Substitutions in a minibinder against a DUF1805 domain-containing protein

The target is a DUF1805 domain-containing protein from an unclassified Sporosarcina.

Target sequence: MIDLKAIDIEGHIFFSALFELPKTTLIYVGNNKGYIMCSTLDIGQLNEKLEDSNVIAGIAVEVKTVDQLLEASLEAITYEAEELGIKKGMIGREALLKMV

Starting binder: NMSDAERAEMAKRIRKFIKIMIPMLKIIKKILKLLGLLSKRTEKIIDDILDEAEKLDKADDLSDSELINKFNSFMKKVNQ

The two are predicted to dock like this:
């Protein structure tokens, strides 16, 4: 199952995606600057790979829906996200608003 | 029961969404590849969505009603 939607947060448009894959669900919300996503299997390896790509990103765990991702505390953030004022523990919705 | 003005506004929003959707799907494909989760089936699904979105983005000759109908049909297929 794939679910693609536009979402509006305080007048700003983000792209949301949910992909149900055989072993996991990919959940993503982002724009042209950065994104938040669910963790897959190894949050440390995922965050390291995203930092190597110099992306503004945050990762939450144990989320099953886009709404849950928006309200989850971010467990890992990339270096580029930190430079934007995004912090570990920040709620996903608030982190997205730092990307506008 | 939409007015012509409401239809035009909806068509404008659809065109903006298509333009956002295209690069974001390309980013998602890269993420799935990075995570080792990009199967041949998933890649084909994403590429088919991208192909159709790019066709809608380039379709300059559609009325607002035609665009809305084609987009709604497209999104139903995507989100099934």
């Amino acid at each position: 199952m794939i679910d693609l939607k536009a979402i509006d947060i305080e007048g700003h448009i983000f792209f949301s995606a949910l992909f149900e894959l055989p072993k996991t669900t990919l959940i993503y919300v982002g724009n042209n600057k950065g994104y938040i996503m669910c963790s897959t299997l190894d949050i440390g390896q995922l965050n390291e790979k995203l930092e190597d790509s110099n992306v503004i990103a945050g990762i939450a765990v144990e989320v099953k829906t886009v709404d849950q991702l928006l309200e989850a505390s971010l467990e890992a953030i990339t270096y580029e996200a930190e430079e934007l004022g995004i912090k570990k523990g920040m709620i996903g919705r608030e982190a997205l608003l730092k990307m506008v | 029961n939409m007015s012509d003005a409401e239809r035009a506004e909806m068509a404008k929003r659809i065109r903006k969404f298509i333009k956002i959707m295209i690069p974001m799907l390309k980013i998602i494909k890269k993420i799935l590849k990075l995570l080792g989760l990009l199967s041949k089936r998933t890649e084909k699904i994403i590429d088919d969505i991208l192909d159709e979105a790019e066709k809608l983005d380039k379709a300059d000759d559609l009325s607002d009603s035609e665009l809305i109908n084609k987009f709604n049909s497209f999104m139903k297929k995507v989100n099934q």

Every structure and binding effect described here comes from computed predictions, and none has been measured.

(1) Problem: Binder L34, in helix 1, rests against target K49. Is predicted binding up, down or flat after L34->N? Solution: Flat, so the starting design remains the current lead. Asparagine also touches K49, which suggests that this contact does not need a hydrophobic side chain.

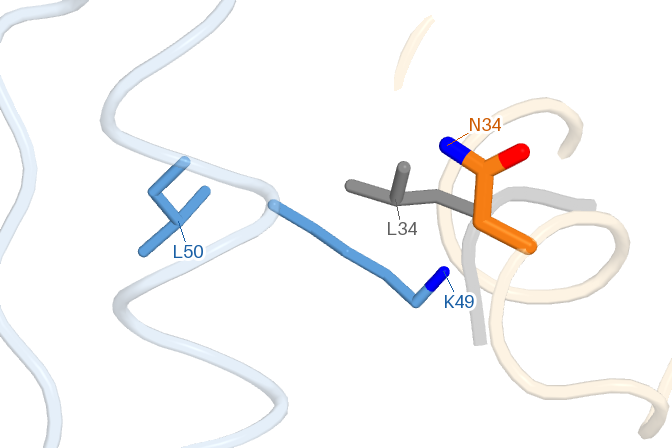
L34->N beside target K49 and L50, with the old side chain gray, the new one orange and target residues blue. Here and below, any dashes link polar atoms that lie close in one sampled model; the discussion ignores those that don't recur across predictions.

(2) Problem: Binder K16, in helix 1, has no lasting contact with the target. Hypothetically, would K16->I make binding worse or better? Solution: Better, by prediction, and this mutant becomes the current lead. Isoleucine meets target I13, probably helping by burying nonpolar surface. Meanwhile, binder M24 trades target N31 for Y35.

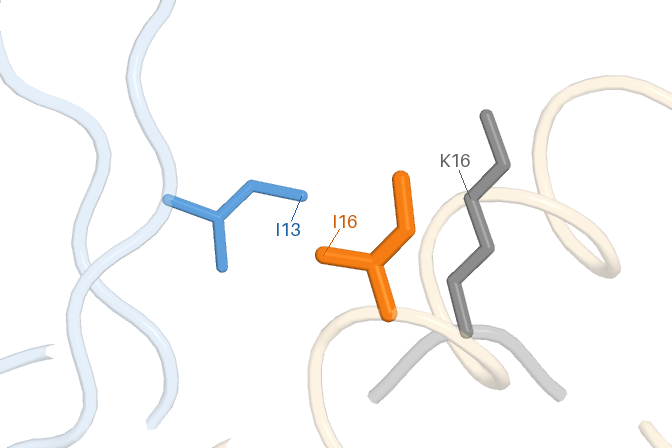
K16->I beside target I13.

(3) Problem: Binder M21, in helix 1, lies against target F15. Is M21->L expected to enhance or reduce affinity? Solution: It is expected to reduce it, so methionine stays. Leucine still touches F15, but binder M24 shifts its contacts and binder I31 loses target Y28. The flexible, unbranched methionine may fit the F15 ring better.

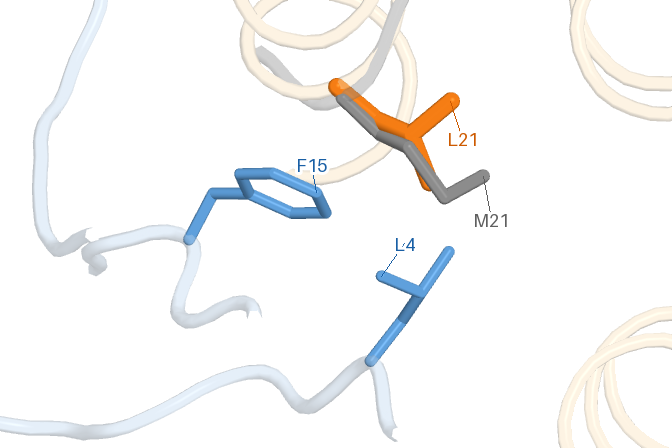
M21->L with target L4 and F15.

(4) Problem: Binder N69, in helix 3, has no regular partner on the target. How does predicted binding shift, if at all, with N69->Q? Solution: It doesn't shift, and the current lead stands. The longer amide also fails to engage the target, which probably explains the tie.

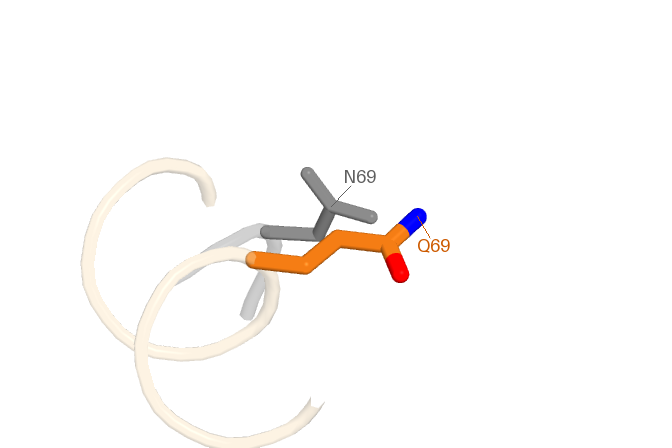
N69->Q, with no target residue near enough to draw.

(5) Problem: Binder I28, in helix 1, touches target F19 and Y28. Up, down or flat: where does modelled binding go after I28->L? Solution: Flat, and isoleucine stays. Leucine keeps target Y28 and exchanges F19 for L26, plausibly an even nonpolar trade. A hydrogen bond also appears between the backbone of binder M24 and target Y28, without net benefit.

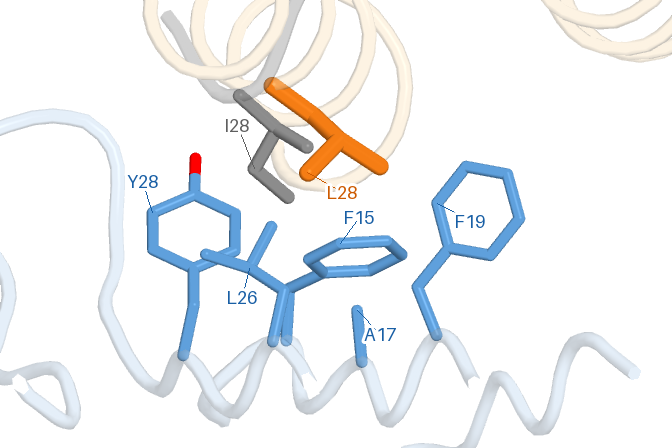
I28->L among target F15, A17, F19, L26 and Y28.

(6) Problem: Binder P23, in helix 1, makes no persistent target contact. Would P23->H be predicted to bind worse or better? Solution: Better, and it joins the current lead. Histidine leans on target N32 and hydrogen-bonds to its backbone. That contact may help, as may removing a proline from within a helix; this mutant cannot separate the two.

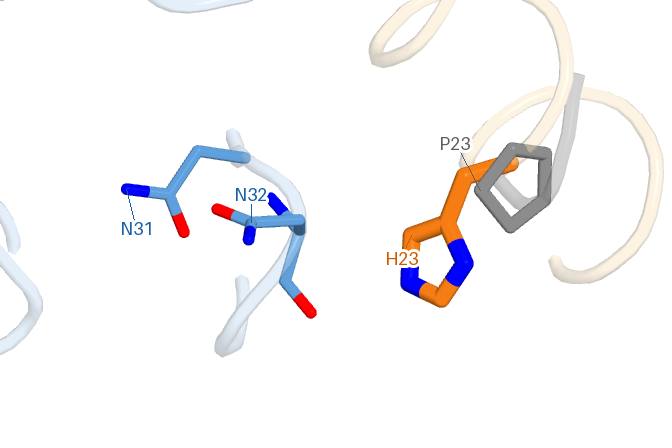
P23->H near target N31 and N32.

(7) Problem: Binder I45, in helix 2, contacts target I2. Should we expect I45->F to enhance or reduce affinity? Solution: Neither is expected, so it is set aside. Phenylalanine keeps the I2 contact, while binder L25, I49 and M75 lose target L4, perhaps cancelling any gain from the larger ring.

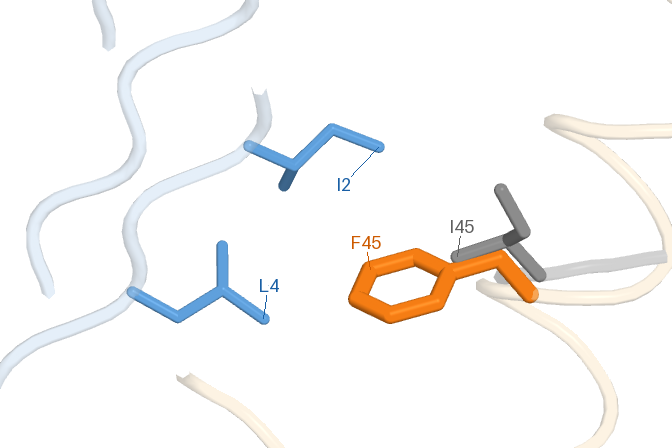
I45->F with target I2 and L4.

(8) Problem: Binder I20, in helix 1, sits against target I13, F15 and N31. Can you tell how computed binding shifts with I20->G? Solution: It shifts downward, and isoleucine is kept. Glycine only grazes F15, and binder R13 and I16 lose their target contacts too. Lost nonpolar burial and a more flexible helix are both plausible causes.

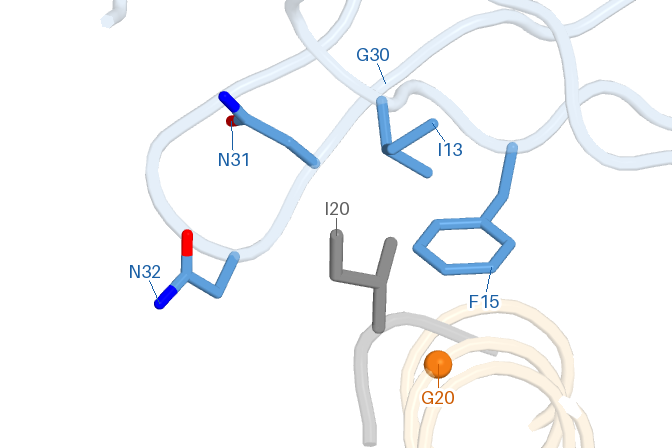
I20->G among target I13, F15, G30, N31 and N32.

(9) Problem: Binder M21 still touches target F15 now that the current lead carries H23. Is predicted binding up, down or flat after M21->L in this setting? Solution: Far down, and methionine again stays. Leucine retains F15, so the contacts do not explain the size of the drop, though side-chain shape may matter.

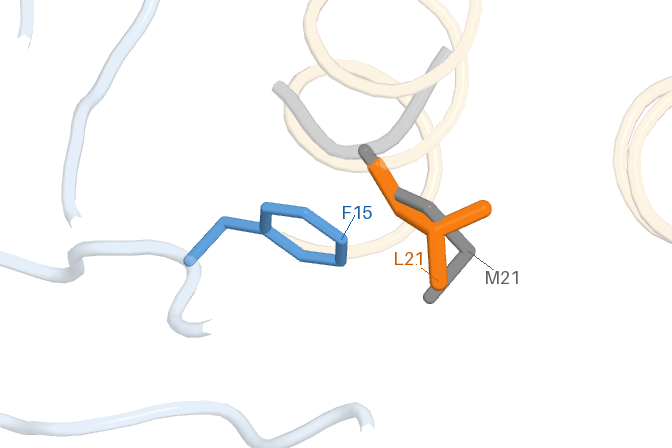
M21->L beside target F15.

(10) Problem: Binder I28 rests on target F19 and Y28. Hypothetically, would I28->Y make a worse binder or a better one? Solution: Far worse, the prediction says, and it is discarded. Tyrosine keeps those partners and adds target L26. Since leucine is tolerated here, the bulky ring or its polar hydroxyl probably fits this hydrophobic patch poorly.

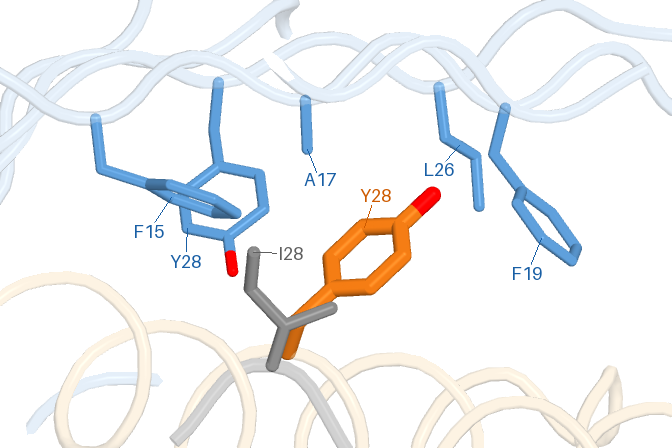
I28->Y among target F15, A17, F19, L26 and Y28.

(11) Problem: Binder M24, in helix 1, contacts target F15, G30 and Y35. Is M24->N expected to be affinity-enhancing or affinity-reducing? Solution: It is expected to be enhancing, and the mutant becomes the current lead. Asparagine nestles against target F15, Y28 and G30, hydrogen-bonding to Y28 and the backbone of N31. Its amide can both donate and accept hydrogen bonds, which likely outweighs the loss of the bond from binder H23 to target N32.

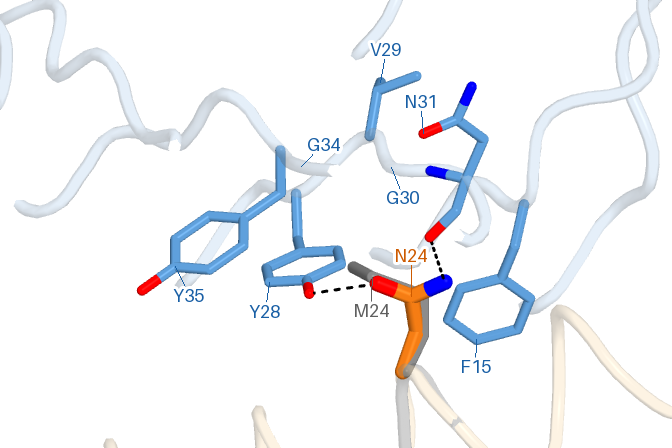
M24->N with target F15, Y28, G30, N31 and Y35.

(12) Problem: Binder N24 now bonds to target Y28 and the N31 backbone. How, if at all, does predicted binding move with N24->S? Solution: It holds about level, and asparagine stays. Serine touches target F15 and Y28 and keeps the hydrogen bond to Y28, suggesting that the bond to N31 is dispensable.

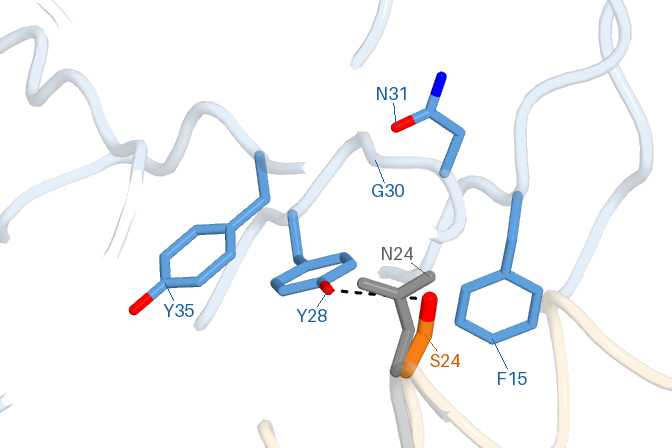
N24->S with target F15, Y28, G30, N31 and Y35.

(13) Problem: Binder I27, in helix 1, meets target Y28 and Y35. Is modelled binding after I27->V up, down or flat? Solution: Flat, leaving the current lead unchanged. Valine reaches the same rings, so isoleucine's extra carbon seems to add little.

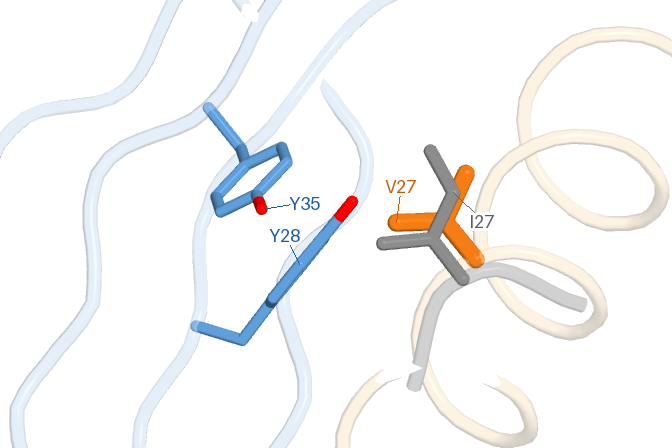
I27->V beside target Y28 and Y35.

(14) Problem: Binder L37, in a loop, touches target L21, T24 and L41. Would L37->F make predicted binding worse or better? Solution: Neither, and leucine stays. Phenylalanine keeps T24 and L41 but loses L21, so the added bulk apparently finds no better fit.

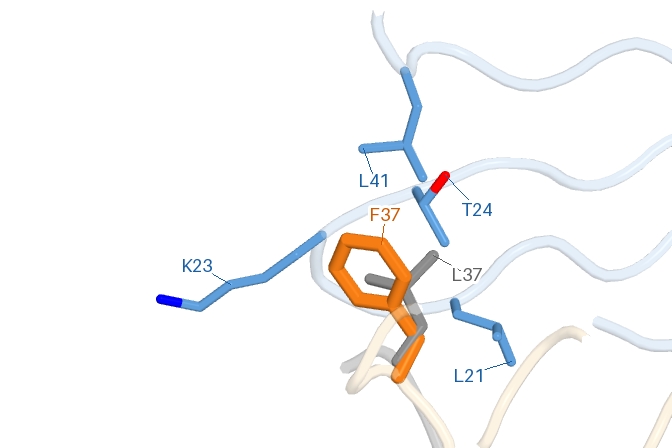
L37->F near target L21, K23, T24 and L41.

(15) Problem: Binder L32, in helix 1, lies against target L26. Is L32->F expected to raise or lower affinity? Solution: It is expected to do neither, and is not kept. The ring spans target F19, L21 and L26, but binder L37 loses target L21, so contact may simply be redistributed.

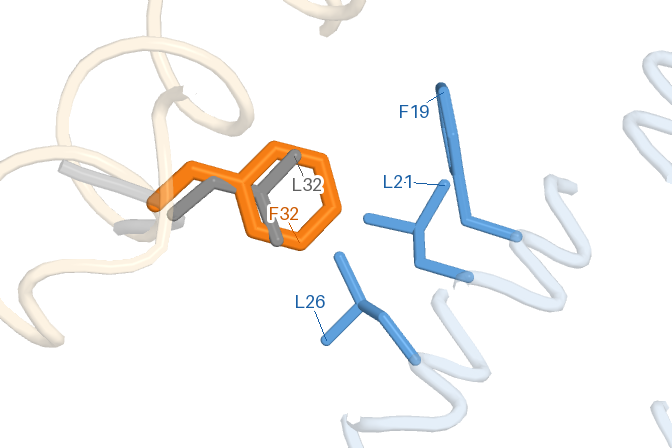
L32->F with target F19, L21 and L26.

(16) Problem: Binder N24 touches target F15, Y28 and G30 and hydrogen-bonds to Y28 and the N31 backbone. Can you say how predicted binding shifts with N24->T? Solution: Sharply downward, so asparagine remains. Threonine touches F15 and Y28 without the hydrogen bonds. Given that serine is tolerated, threonine's extra methyl may keep its hydroxyl from reaching target Y28.

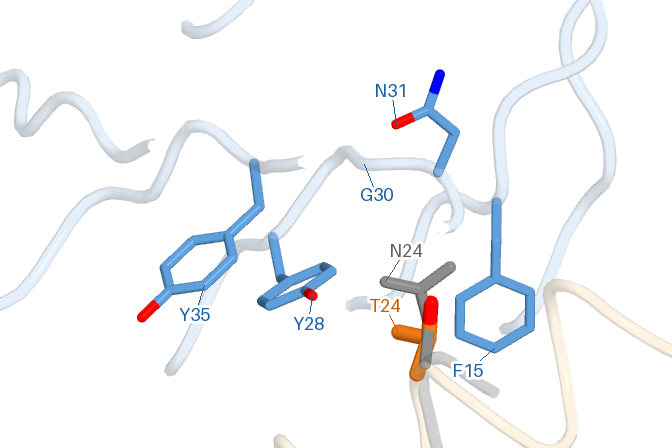
N24->T with target F15, Y28, G30, N31 and Y35.

(17) Problem: Binder L37 contacts target L21, T24 and L41 from its loop. Up, down or flat: what is computed binding after L37->T? Solution: Flat, and the current lead stands. Threonine retains only T24, while binder L32 picks up target L21, which may compensate.

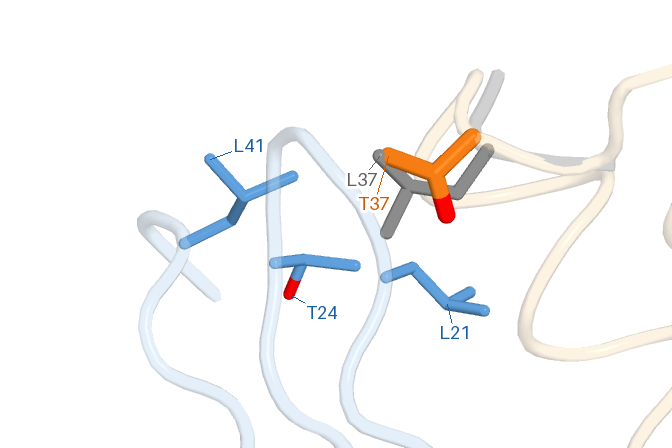
L37->T near target L21, T24 and L41.

(18) Problem: Binder R13, in helix 1, forms a salt bridge with target D8 and touches target I13. Would R13->Q, hypothetically, bind worse or better? Solution: Neither, by prediction, and arginine stays. Glutamine loses the bridge and only brushes target I13, which binder I16 and I20 also let go. The contacts do not explain why this costs so little.

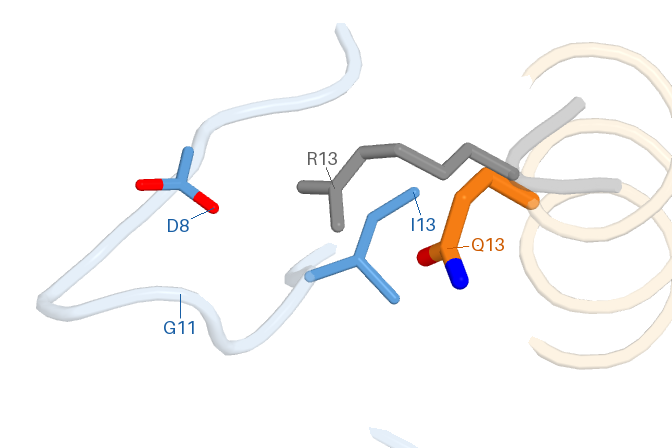
R13->Q with target D8, G11 and I13.

The best design overall carries K16->I, P23->H and M24->N. It is predicted to bind far better than the starting design, and its interface is modelled with confidence.

Final binder: NMSDAERAEMAKRIRIFIKIMIHNLKIIKKILKLLGLLSKRTEKIIDDILDEAEKLDKADDLSDSELINKFNSFMKKVNQ

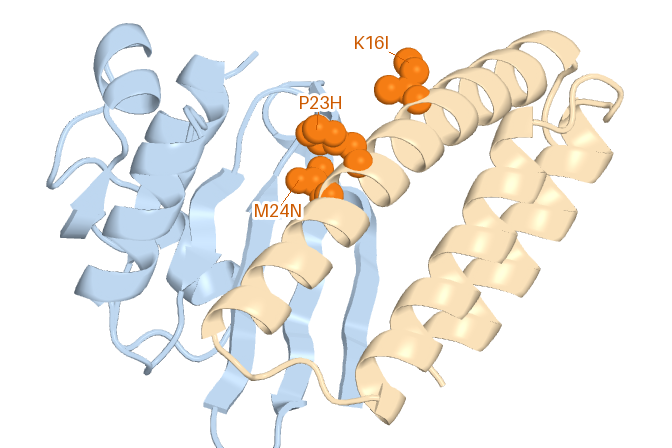
The final complex, with the target pale blue, the binder pale orange and the substituted side chains as orange spheres.

What, then, does this target want? The predictions favor a largely hydrophobic helix laid across its strands. Binder F17, I20, M21, L25 and I28 gather around target F15, while binder I27 and I31 cover target Y28, Y35 and M37 between them. Helices 2 and 3 add contacts with target I2, L4 and F19.

On the binder, the predictions favor isoleucine at 16 and 20, methionine at 21, histidine over proline at 23, and a medium aliphatic side chain, isoleucine or leucine, at 28. Position 24 does best with a small polar residue that can hydrogen-bond to target Y28, either asparagine or serine. Positions 13, 27, 32, 34, 37, 45 and 69 tolerate the substitutions tried, without a clear gain. For predicted affinity, avoid glycine at 20, leucine at 21, threonine at 24 and tyrosine at 28.